The binder, a nanobody, covers a patch of cystatin from Cyprinoidei where a helix bearing acidic side chains lies beside a largely hydrophobic stretch of strand and its neighbouring loops.

Target sequence: MNTEMLKCGEWTPEEPITPEEEDICLKMKSDIEKKAGVTFKAYIPLSFRTQLVSGTNHLVKVYVGVGVCVHAMIYEALPCSGRKMTVTGVQHPKIACEPLIPFGH

Starting binder sequence: EVQLVESGGGLVQPGRSLTLSCAASGSTSGVAFAGWYRQAPGKQRELVAAIGVRHIYYADSVKGRFTISRDNAKNSIYLQMNSLRPEDTALYYCARIVVGGGIEEYWGQGTQVTVSS

Predicted starting complex, target first:
């Protein structure tokens, strides 16, 4: 088993938001609101984790109010599949200090 | 450890301008956003403006009137408040959210802005 296979399917540690992940969060805002059942007046991406599968799962933490976050799972398909993004799950409300824990088993 | 010190608040007449400043001391790594909140008497604290990694965010009530900016060399953010209204009267807090081993929120002591008609 090579090193690349050991890392496939593993979740990265929670990392501070990057410009690229911020863009994904903003692009998927309306889909996240739809699953959460609410329109967010504040929506500021804070952190994320990723998992390599056949594509990429993005688990993101977005600030939506004082001390309140939403956690969202976003699947990004491979480039050959057009990199279509789908919100596959949402947890709201979350307290801002709650860690990003993968869900949707 | 981050310490935040606000300045620039005061009493002003409607239609006038103020500039708030927030100087940060300590680490600059892991900052997810830096921004301004306000709390009026009897109201909950609300986000006014923030700078994320790439995007700038404003509350709808202040768009077009307030401008947030950042000076990385001075480790500072600013809030230019134009066309002030009585409903802008509040205690204004500088805030910073840092992501490291977890989420850490840092708050200043607040600076009072009073817009008196």
């Amino acid at each position: 088993m090579n090193t690349e296979m050991l890392k496939c399917g593993e979740w990265t540690p929670e990392e501070p938001i990057t410009p690229e992940e911020e863009d994904i969060c903003l692009k998927m805002k309306s889909d996240i609101e739809k699953k959460a059942g609410v329109t967010f007046k504040a929506y500021i991406p804070l952190s994320f984790r990723t998992q390599l599968v056949s594509g990429t799962n993005h688990l993101v933490k977005v600030y939506v109010g004082v001390g309140v976050c939403v956690h969202a799972m976003i699947y990004e398909a491979l480039p050959c599949s057009g990199r279509k993004m789908t919100v596959t799950g949402v947890q709201h409300p979350k307290i801002a200090c709650e860690p990003l824990i993968p869900f949707g088993h | 450890e981050v310490q935040l010190v606000e300045s620039g608040g005061g009493l002003v007449q409607p239609g006038r301008s103020l500039t708030l400043s927030c100087a940060a001391s300590g680490s600059t790594s892991g900052v997810a956003f830096a921004g301004w909140y306000r709390q009026a008497p009897g109201k909950q604290r609300e986000l006014v403006a923030a700078i994320g990694v790439r995007h700038i965010y404003y509350a709808d009530s202040v768009k077009g009137r307030f401008t947030i900016s950042r000076d990385n060399a001075k480790n500072s953010i600013y809030l230019q408040m134009n066309s002030l209204r009585p409903e802008d009267t509040a205690l204004y807090y500088c805030a910073r959210i840092v992501v490291g081993g977890g989420i850490e929120e840092y708050w200043g002591q607040g600076t009072q802005v009073t817009v008196s008609s």

Residues are numbered sequentially along each chain, not by an antibody scheme. The binder's CDR2 loop meets the target helix at P19, E22, D23 and L26, while CDR1, CDR3 and the framework cover target strand residues I44, L46, K61 and Y63. All structures and binding effects here are computed, not measured. Each variant is compared with the parent sequence, the best design so far, and its swaps are kept only if it improves on that parent.

## Variant 1: positions 54 and 57

Swapping R to H at position 54 and Y to V at position 57 is predicted to leave a far weaker binder. In the parent sequence, R54 forms a salt bridge with target D23, while Y57 hydrogen-bonds to target E22 and rests on I44. The shorter replacements may be unable to do this work, but the variant has no reliable pose, and the two effects cannot be separated.

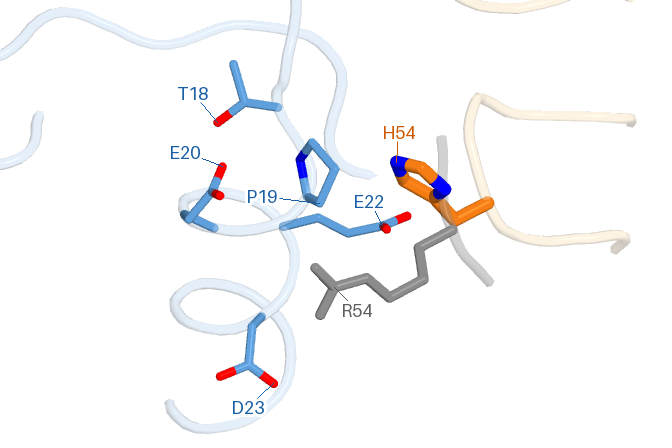
R to H at position 54 beside target P19, E22 and D23, with the old side chain gray, the new one orange and target residues blue. These views use one predicted model apiece and draw its polar contacts as dashes; the discussion ignores those that don't recur across predictions.

## Variant 2: positions 53 and 99

Once V to E at position 53 and V to L at position 99 are introduced, the predicted interaction weakens sharply. The parent's V53 lies against target I17, P19 and E22, and its V99 against target P16 and L46. A new carboxylate could repel target E22, although no dependable model of the complex shows which swap is responsible.

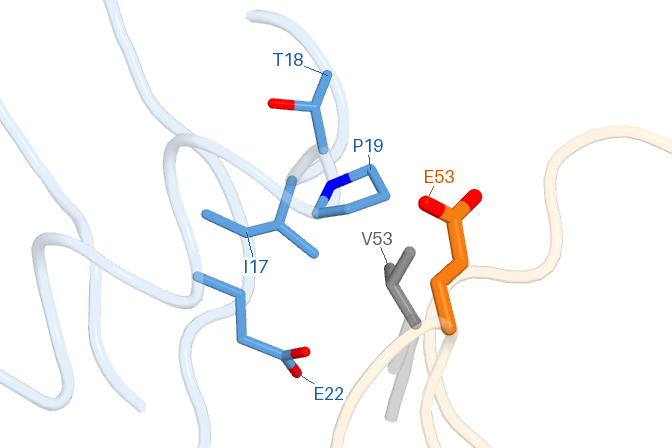
V to E at position 53, laid onto the parent's pose, near target I17, P19 and E22.

## Variant 3: position 53

With V to I at position 53, interaction with the target is expected to be essentially unaffected. Isoleucine keeps the packing against target I17 and P19 but loses contact with E22, including a backbone hydrogen bond. Its extra carbon brings no evident benefit in this parent.

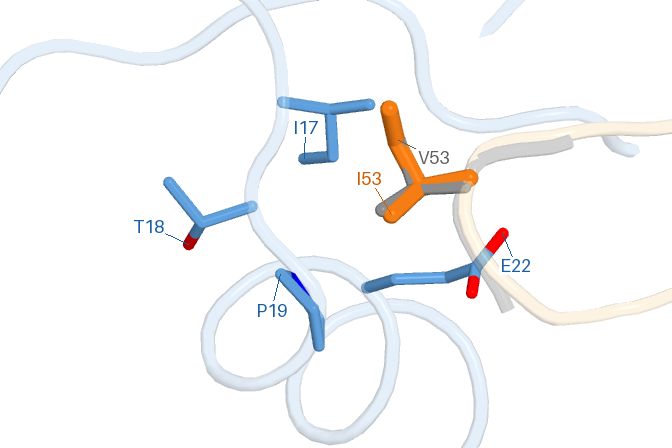
V to I at position 53 beside target I17, T18, P19 and E22.

## Variant 4: position 103

The variant with I to V at position 103 is predicted to bind more tightly than the parent sequence. The smaller side chain stays against target A96 and exchanges K61 for L46, while binder V53 loses its backbone hydrogen bond to target E22. Valine may fit more easily against the hydrophobic strand surface. This swap is carried forward.

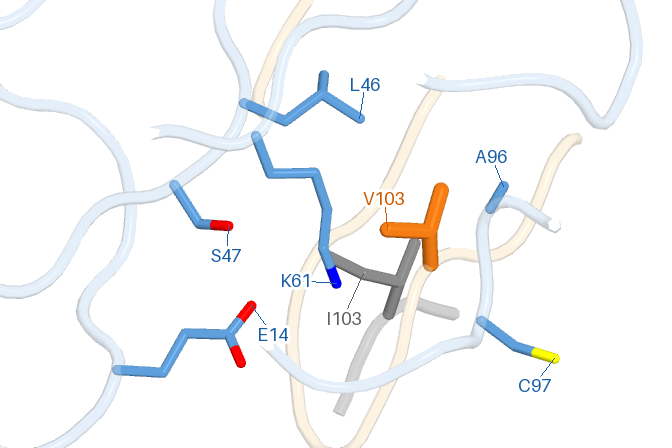
I to V at position 103 among target L46, K61, A96 and C97.

## Variant 5: position 98

V to I at position 98 seems inconsequential for predicted binding. Neither side chain makes lasting contact with the target, which is consistent with the lack of effect.

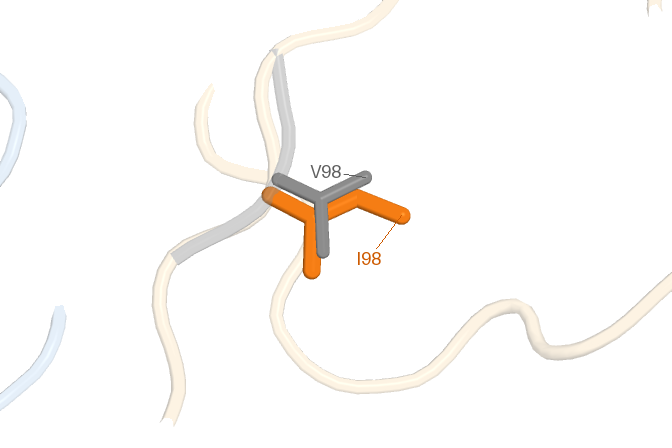
V to I at position 98, with no target residue close enough to draw.

## Variant 6: position 105

The prediction is that E to W at position 105 weakens binding. In the current parent, E105 lies against target Y63 and hydrogen-bonds to it and to the backbone of G67. Tryptophan retains only the packing, and binder I97 also loses touch with target Y63. Aromatic bulk appears to be a poor substitute for hydrogen-bond acceptors here.

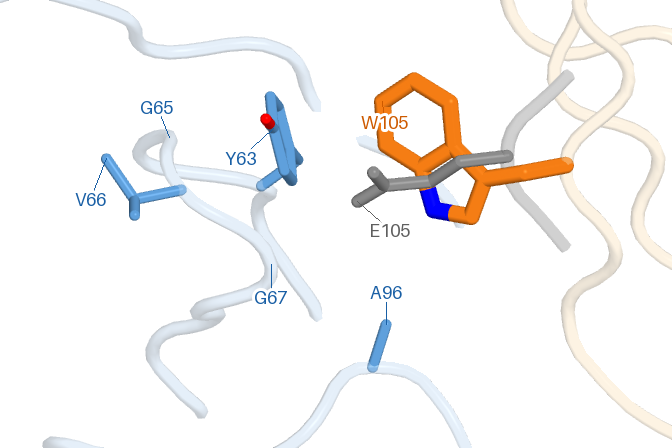
E to W at position 105 near target Y63, V66 and G67.

## Variant 7: position 55

Swapping H to F at position 55 is expected to leave a weaker binder. Phenylalanine preserves the contacts with target E22 and L26 but cannot form histidine's hydrogen bond to D23. That loss may outweigh the gains elsewhere, which include contact between binder Y57 and target K41.

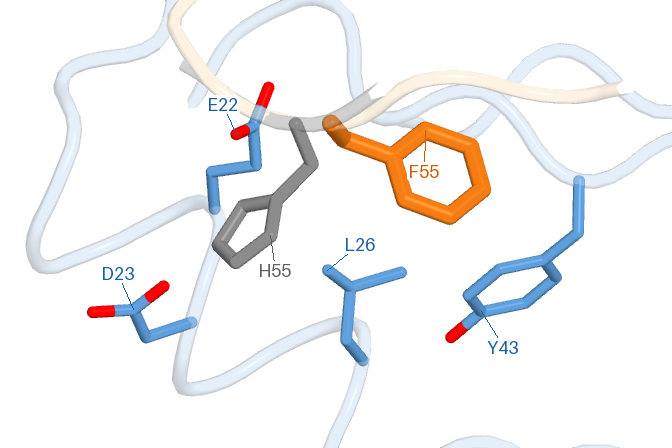
H to F at position 55 beside target E22, D23 and L26.

## Variant 8: positions 57 and 105

Once Y to N at position 57 and E to A at position 105 are introduced, the computed interaction weakens greatly. Binder Y57 reaches target E22, L26 and I44, and binder E105 reaches target Y63 and G67, whereas neither replacement holds a stable contact. Both are probably too short, though their shares of the loss are unknown.

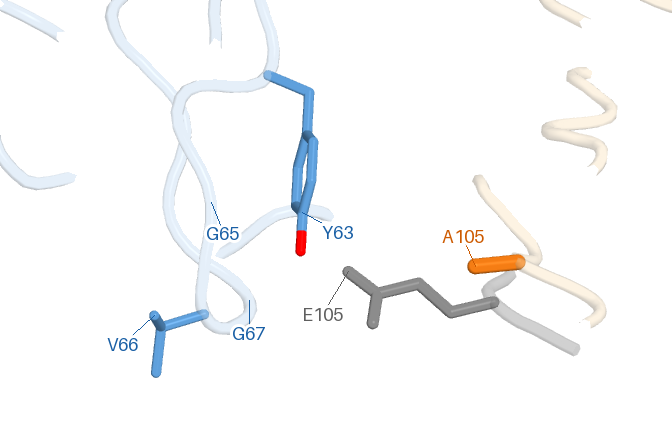
E to A at position 105 near target Y63 and G67.

## Variant 9: position 105

With E to L at position 105, interaction with the target is predicted to be disfavoured. Leucine keeps none of glutamate's contacts with target Y63 and G67, and binder I97 again parts from Y63. Together with the tryptophan result, this suggests that the carboxylate is what matters.

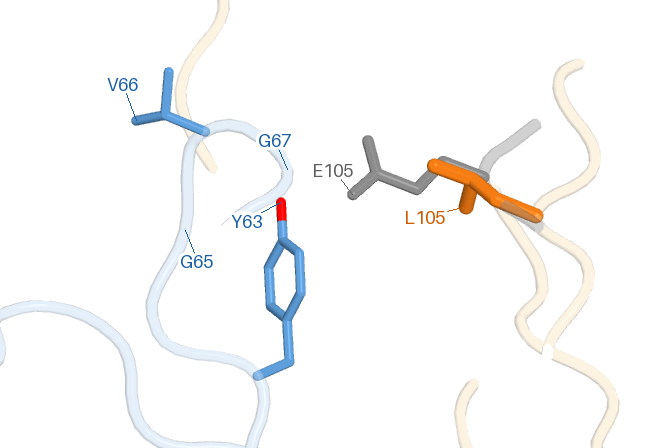
E to L at position 105 near target Y63, G65, V66 and G67.

## Variant 10: position 54

The variant with R to M at position 54 is modelled as binding less tightly than the parent sequence. Methionine still touches target P19 but loses the salt bridge to D23 and the backbone hydrogen bond to E22. A long, flexible side chain evidently needs a positive charge to take full advantage of this acidic helix.

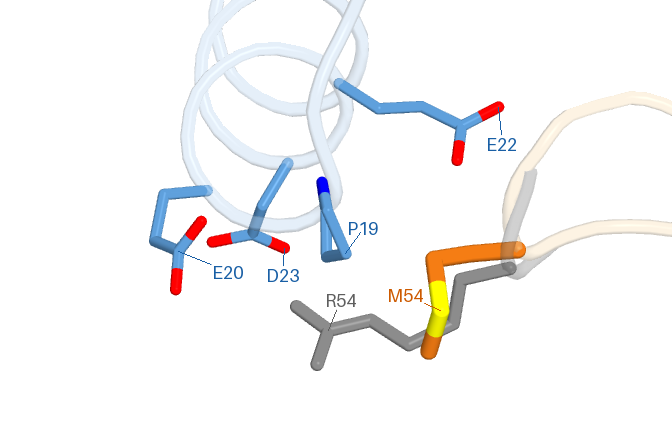
R to M at position 54 beside target P19, E22 and D23.

## Variant 11: position 54

V in place of R at position 54 appears unfavourable to predicted binding. Valine keeps both the packing against target P19 and the backbone hydrogen bond to E22. Since methionine and valine both lack the salt bridge to target D23, its loss is the likeliest common cause, although binder V53 also loses packing against target E22 in each case.

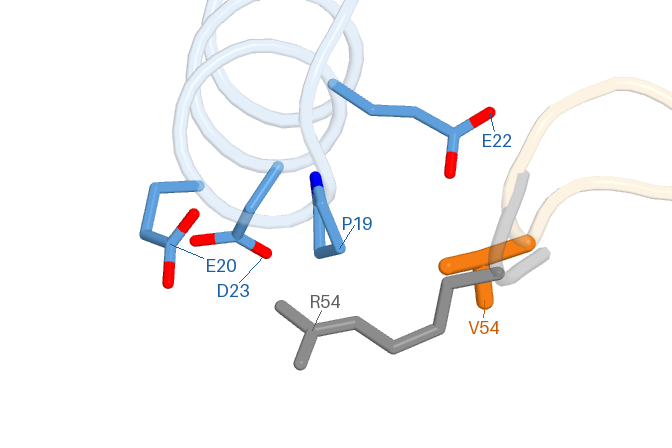
R to V at position 54 beside target P19, E22 and D23.

## Variant 12: position 99

The expectation is that V to L at position 99 weakens binding. The side chain's contact moves from target L46 to P16, and binder H55 loses its backbone hydrogen bond to target E22. Leucine's different branching may fit less well, despite a new contact between binder Y37 and target V66.

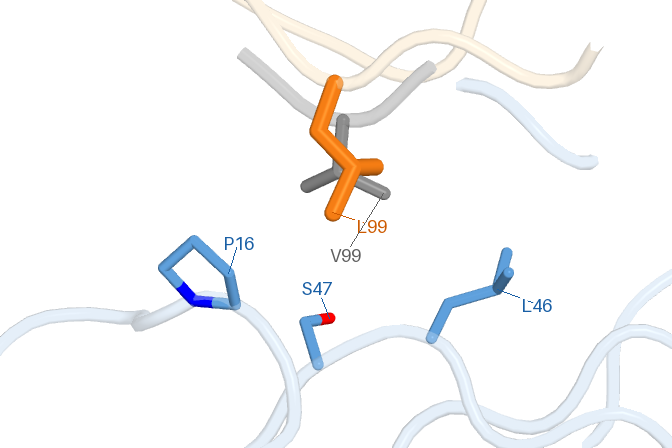
V to L at position 99 near target P16, L46 and S47.

## Variant 13: positions 100 and 104

Swapping G to R at position 100 and E to Y at position 104 is predicted to leave a far stronger binder. Neither position holds a stable contact before or after, so direct contacts do not explain the gain. Elsewhere, binder Y57 gains target K41 and A42, binder V53 regains its backbone hydrogen bond to target E22, and binder V99 and V103 leave target L46. A change in CDR3 shape or overall charge may contribute, but neither swap can be credited alone. Both are carried forward.

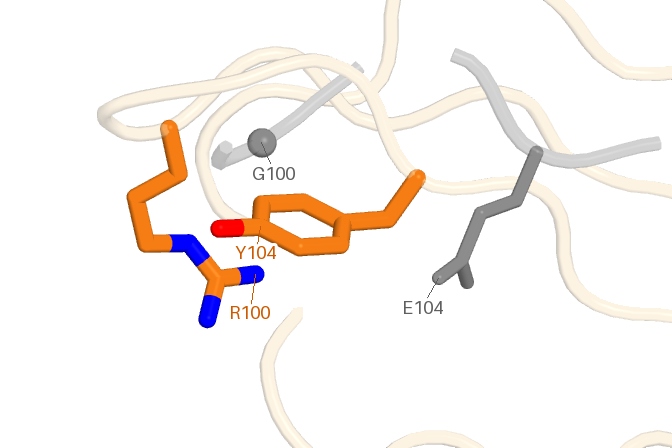
G to R at position 100 and E to Y at position 104, with no target residue close enough to draw.

## Variant 14: positions 33 and 54

Once F to Y at position 33 and R to H at position 54 are introduced, the predicted interaction weakens severely. The parent's F33 sits among target I44, L46 and Y63, and its R54 engages target P19, E22 and D23. The variant cannot be placed reliably. Losing arginine fits the earlier results, but a hydroxyl in the hydrophobic patch could also be costly.

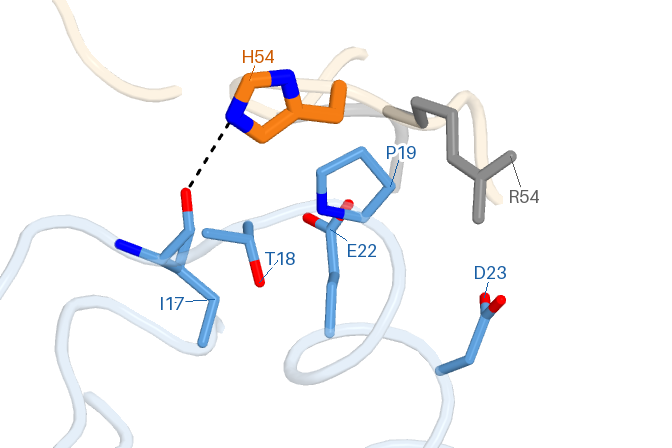
R to H at position 54 near target I17, P19, E22 and D23.

## Variant 15: positions 57 and 99

With Y to T at position 57 and V to I at position 99, interaction is expected to be strongly disfavoured. Threonine gives up tyrosine's packing against target K41, A42 and I44, while isoleucine touches target L46 instead of E15, P16 and S47. Binder F33 also loses target L46 and Y63. The missing aromatic ring is a plausible cause, but it is not isolated.

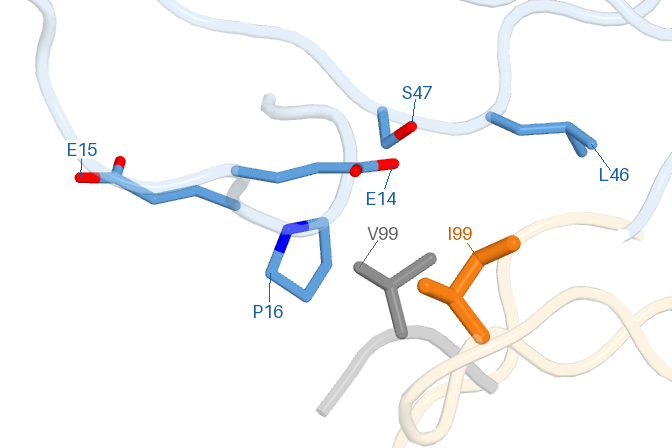
V to I at position 99 near target E15, P16, L46 and S47.

## Variant 16: positions 30 and 55

The variant with G to W at position 30 and H to M at position 55 is predicted to bind about as tightly as the parent sequence. Tryptophan rests on target P16, which glycine only grazes. Methionine keeps the packing against target E22 and L26 but loses the backbone hydrogen bond. The effects may cancel, or H55 may be easier to replace because it no longer bonds to target D23 in this parent.

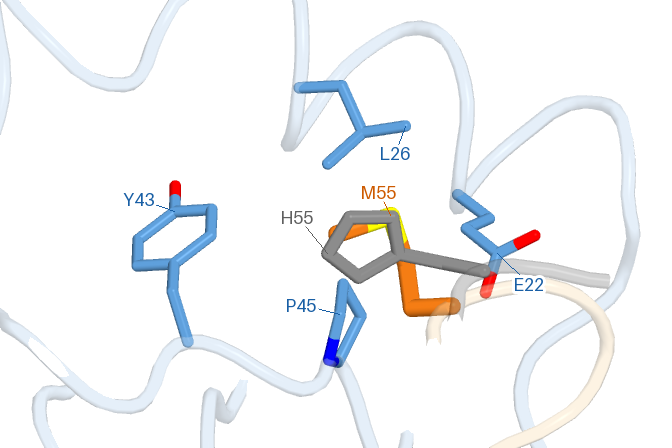
H to M at position 55 beside target E22, L26 and Y43.

## Variant 17: position 97

I to F at position 97 seems to make little difference to computed binding. Both side chains lie against target L46 and Y63, suggesting that either hydrophobic shape serves. A salt bridge appears between binder D60 and target K41 without a clear net benefit.

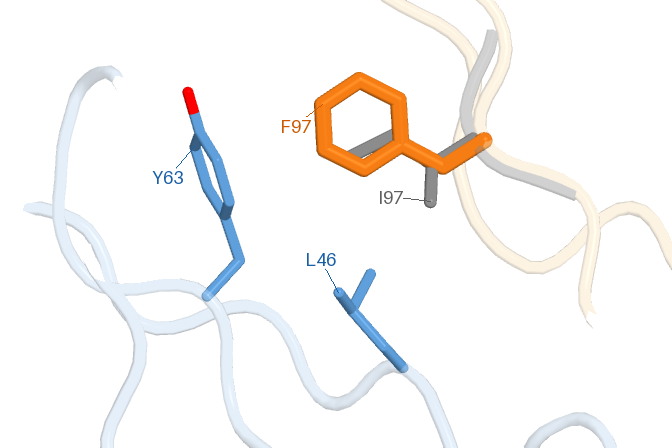
I to F at position 97 beside target L46 and Y63.

## Variant 18: position 53

The prediction is that V to I at position 53 strengthens binding in the current parent. Isoleucine keeps target I17, T18 and P19, and packs against E22 in place of a backbone hydrogen bond. Binder R54 trades its own backbone bond to target E22 for packing and a salt bridge, and binder D60 pairs with target K41. The same swap is neutral in variant 3, so its value appears to depend on the intervening CDR3 changes. It is carried forward.

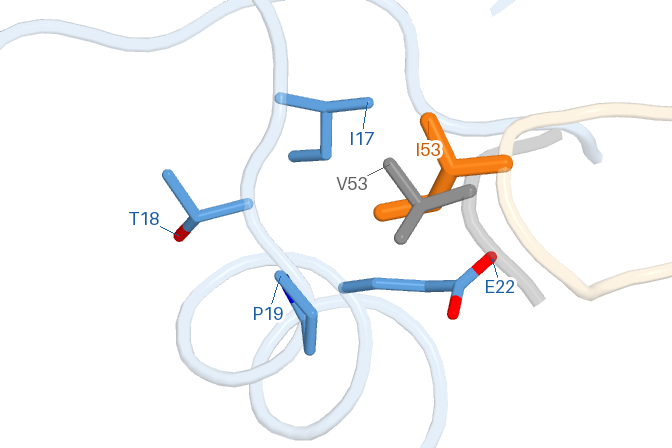
V to I at position 53 among target I17, T18, P19 and E22.

## The resulting interface

The best design combines V to I at position 53, G to R at position 100, I to V at position 103 and E to Y at position 104. It is predicted to bind far better than the start, with a confidently modelled interface.

Final binder sequence: EVQLVESGGGLVQPGRSLTLSCAASGSTSGVAFAGWYRQAPGKQRELVAAIGIRHIYYADSVKGRFTISRDNAKNSIYLQMNSLRPEDTALYYCARIVVRGGVYEYWGQGTQVTVSS

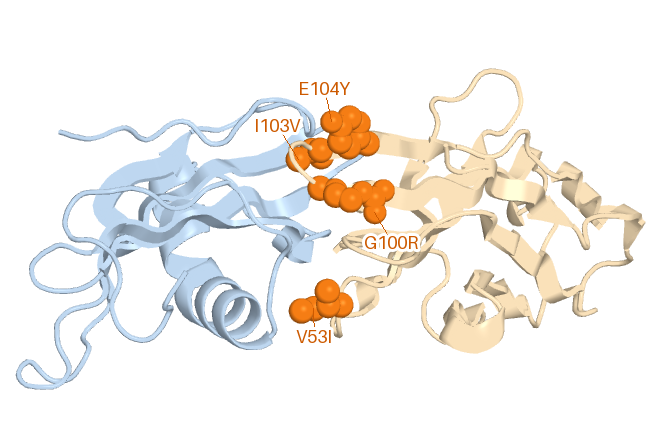
The whole final complex, with the target pale blue, the binder pale orange and side chains that differ from the start as orange spheres.

Against the target helix, the predictions favour a branched hydrophobic residue at binder position 53 and arginine at 54, paired with target E22 and D23. Histidine is preferred to phenylalanine at 55. Over the strands and adjoining loops, the favoured binder uses A32, F33 and isoleucine or phenylalanine at 97 for hydrophobic packing, with compact valines at 99 and 103. Its Y37 hydrogen-bonds to target Y63, its Y57 covers target K41, A42 and I44, and its D60 pairs with target K41. Binder R100 and Y104 are favoured together despite lacking stable contacts.

The predictions argue against uncharged replacements for binder R54, leucine at 99, and hydrophobic replacements for E105, although E105 is not among the final model's contacts. Small residues at 57, glutamate at 53 and tyrosine at 33 also warrant caution, but each appears only alongside another swap.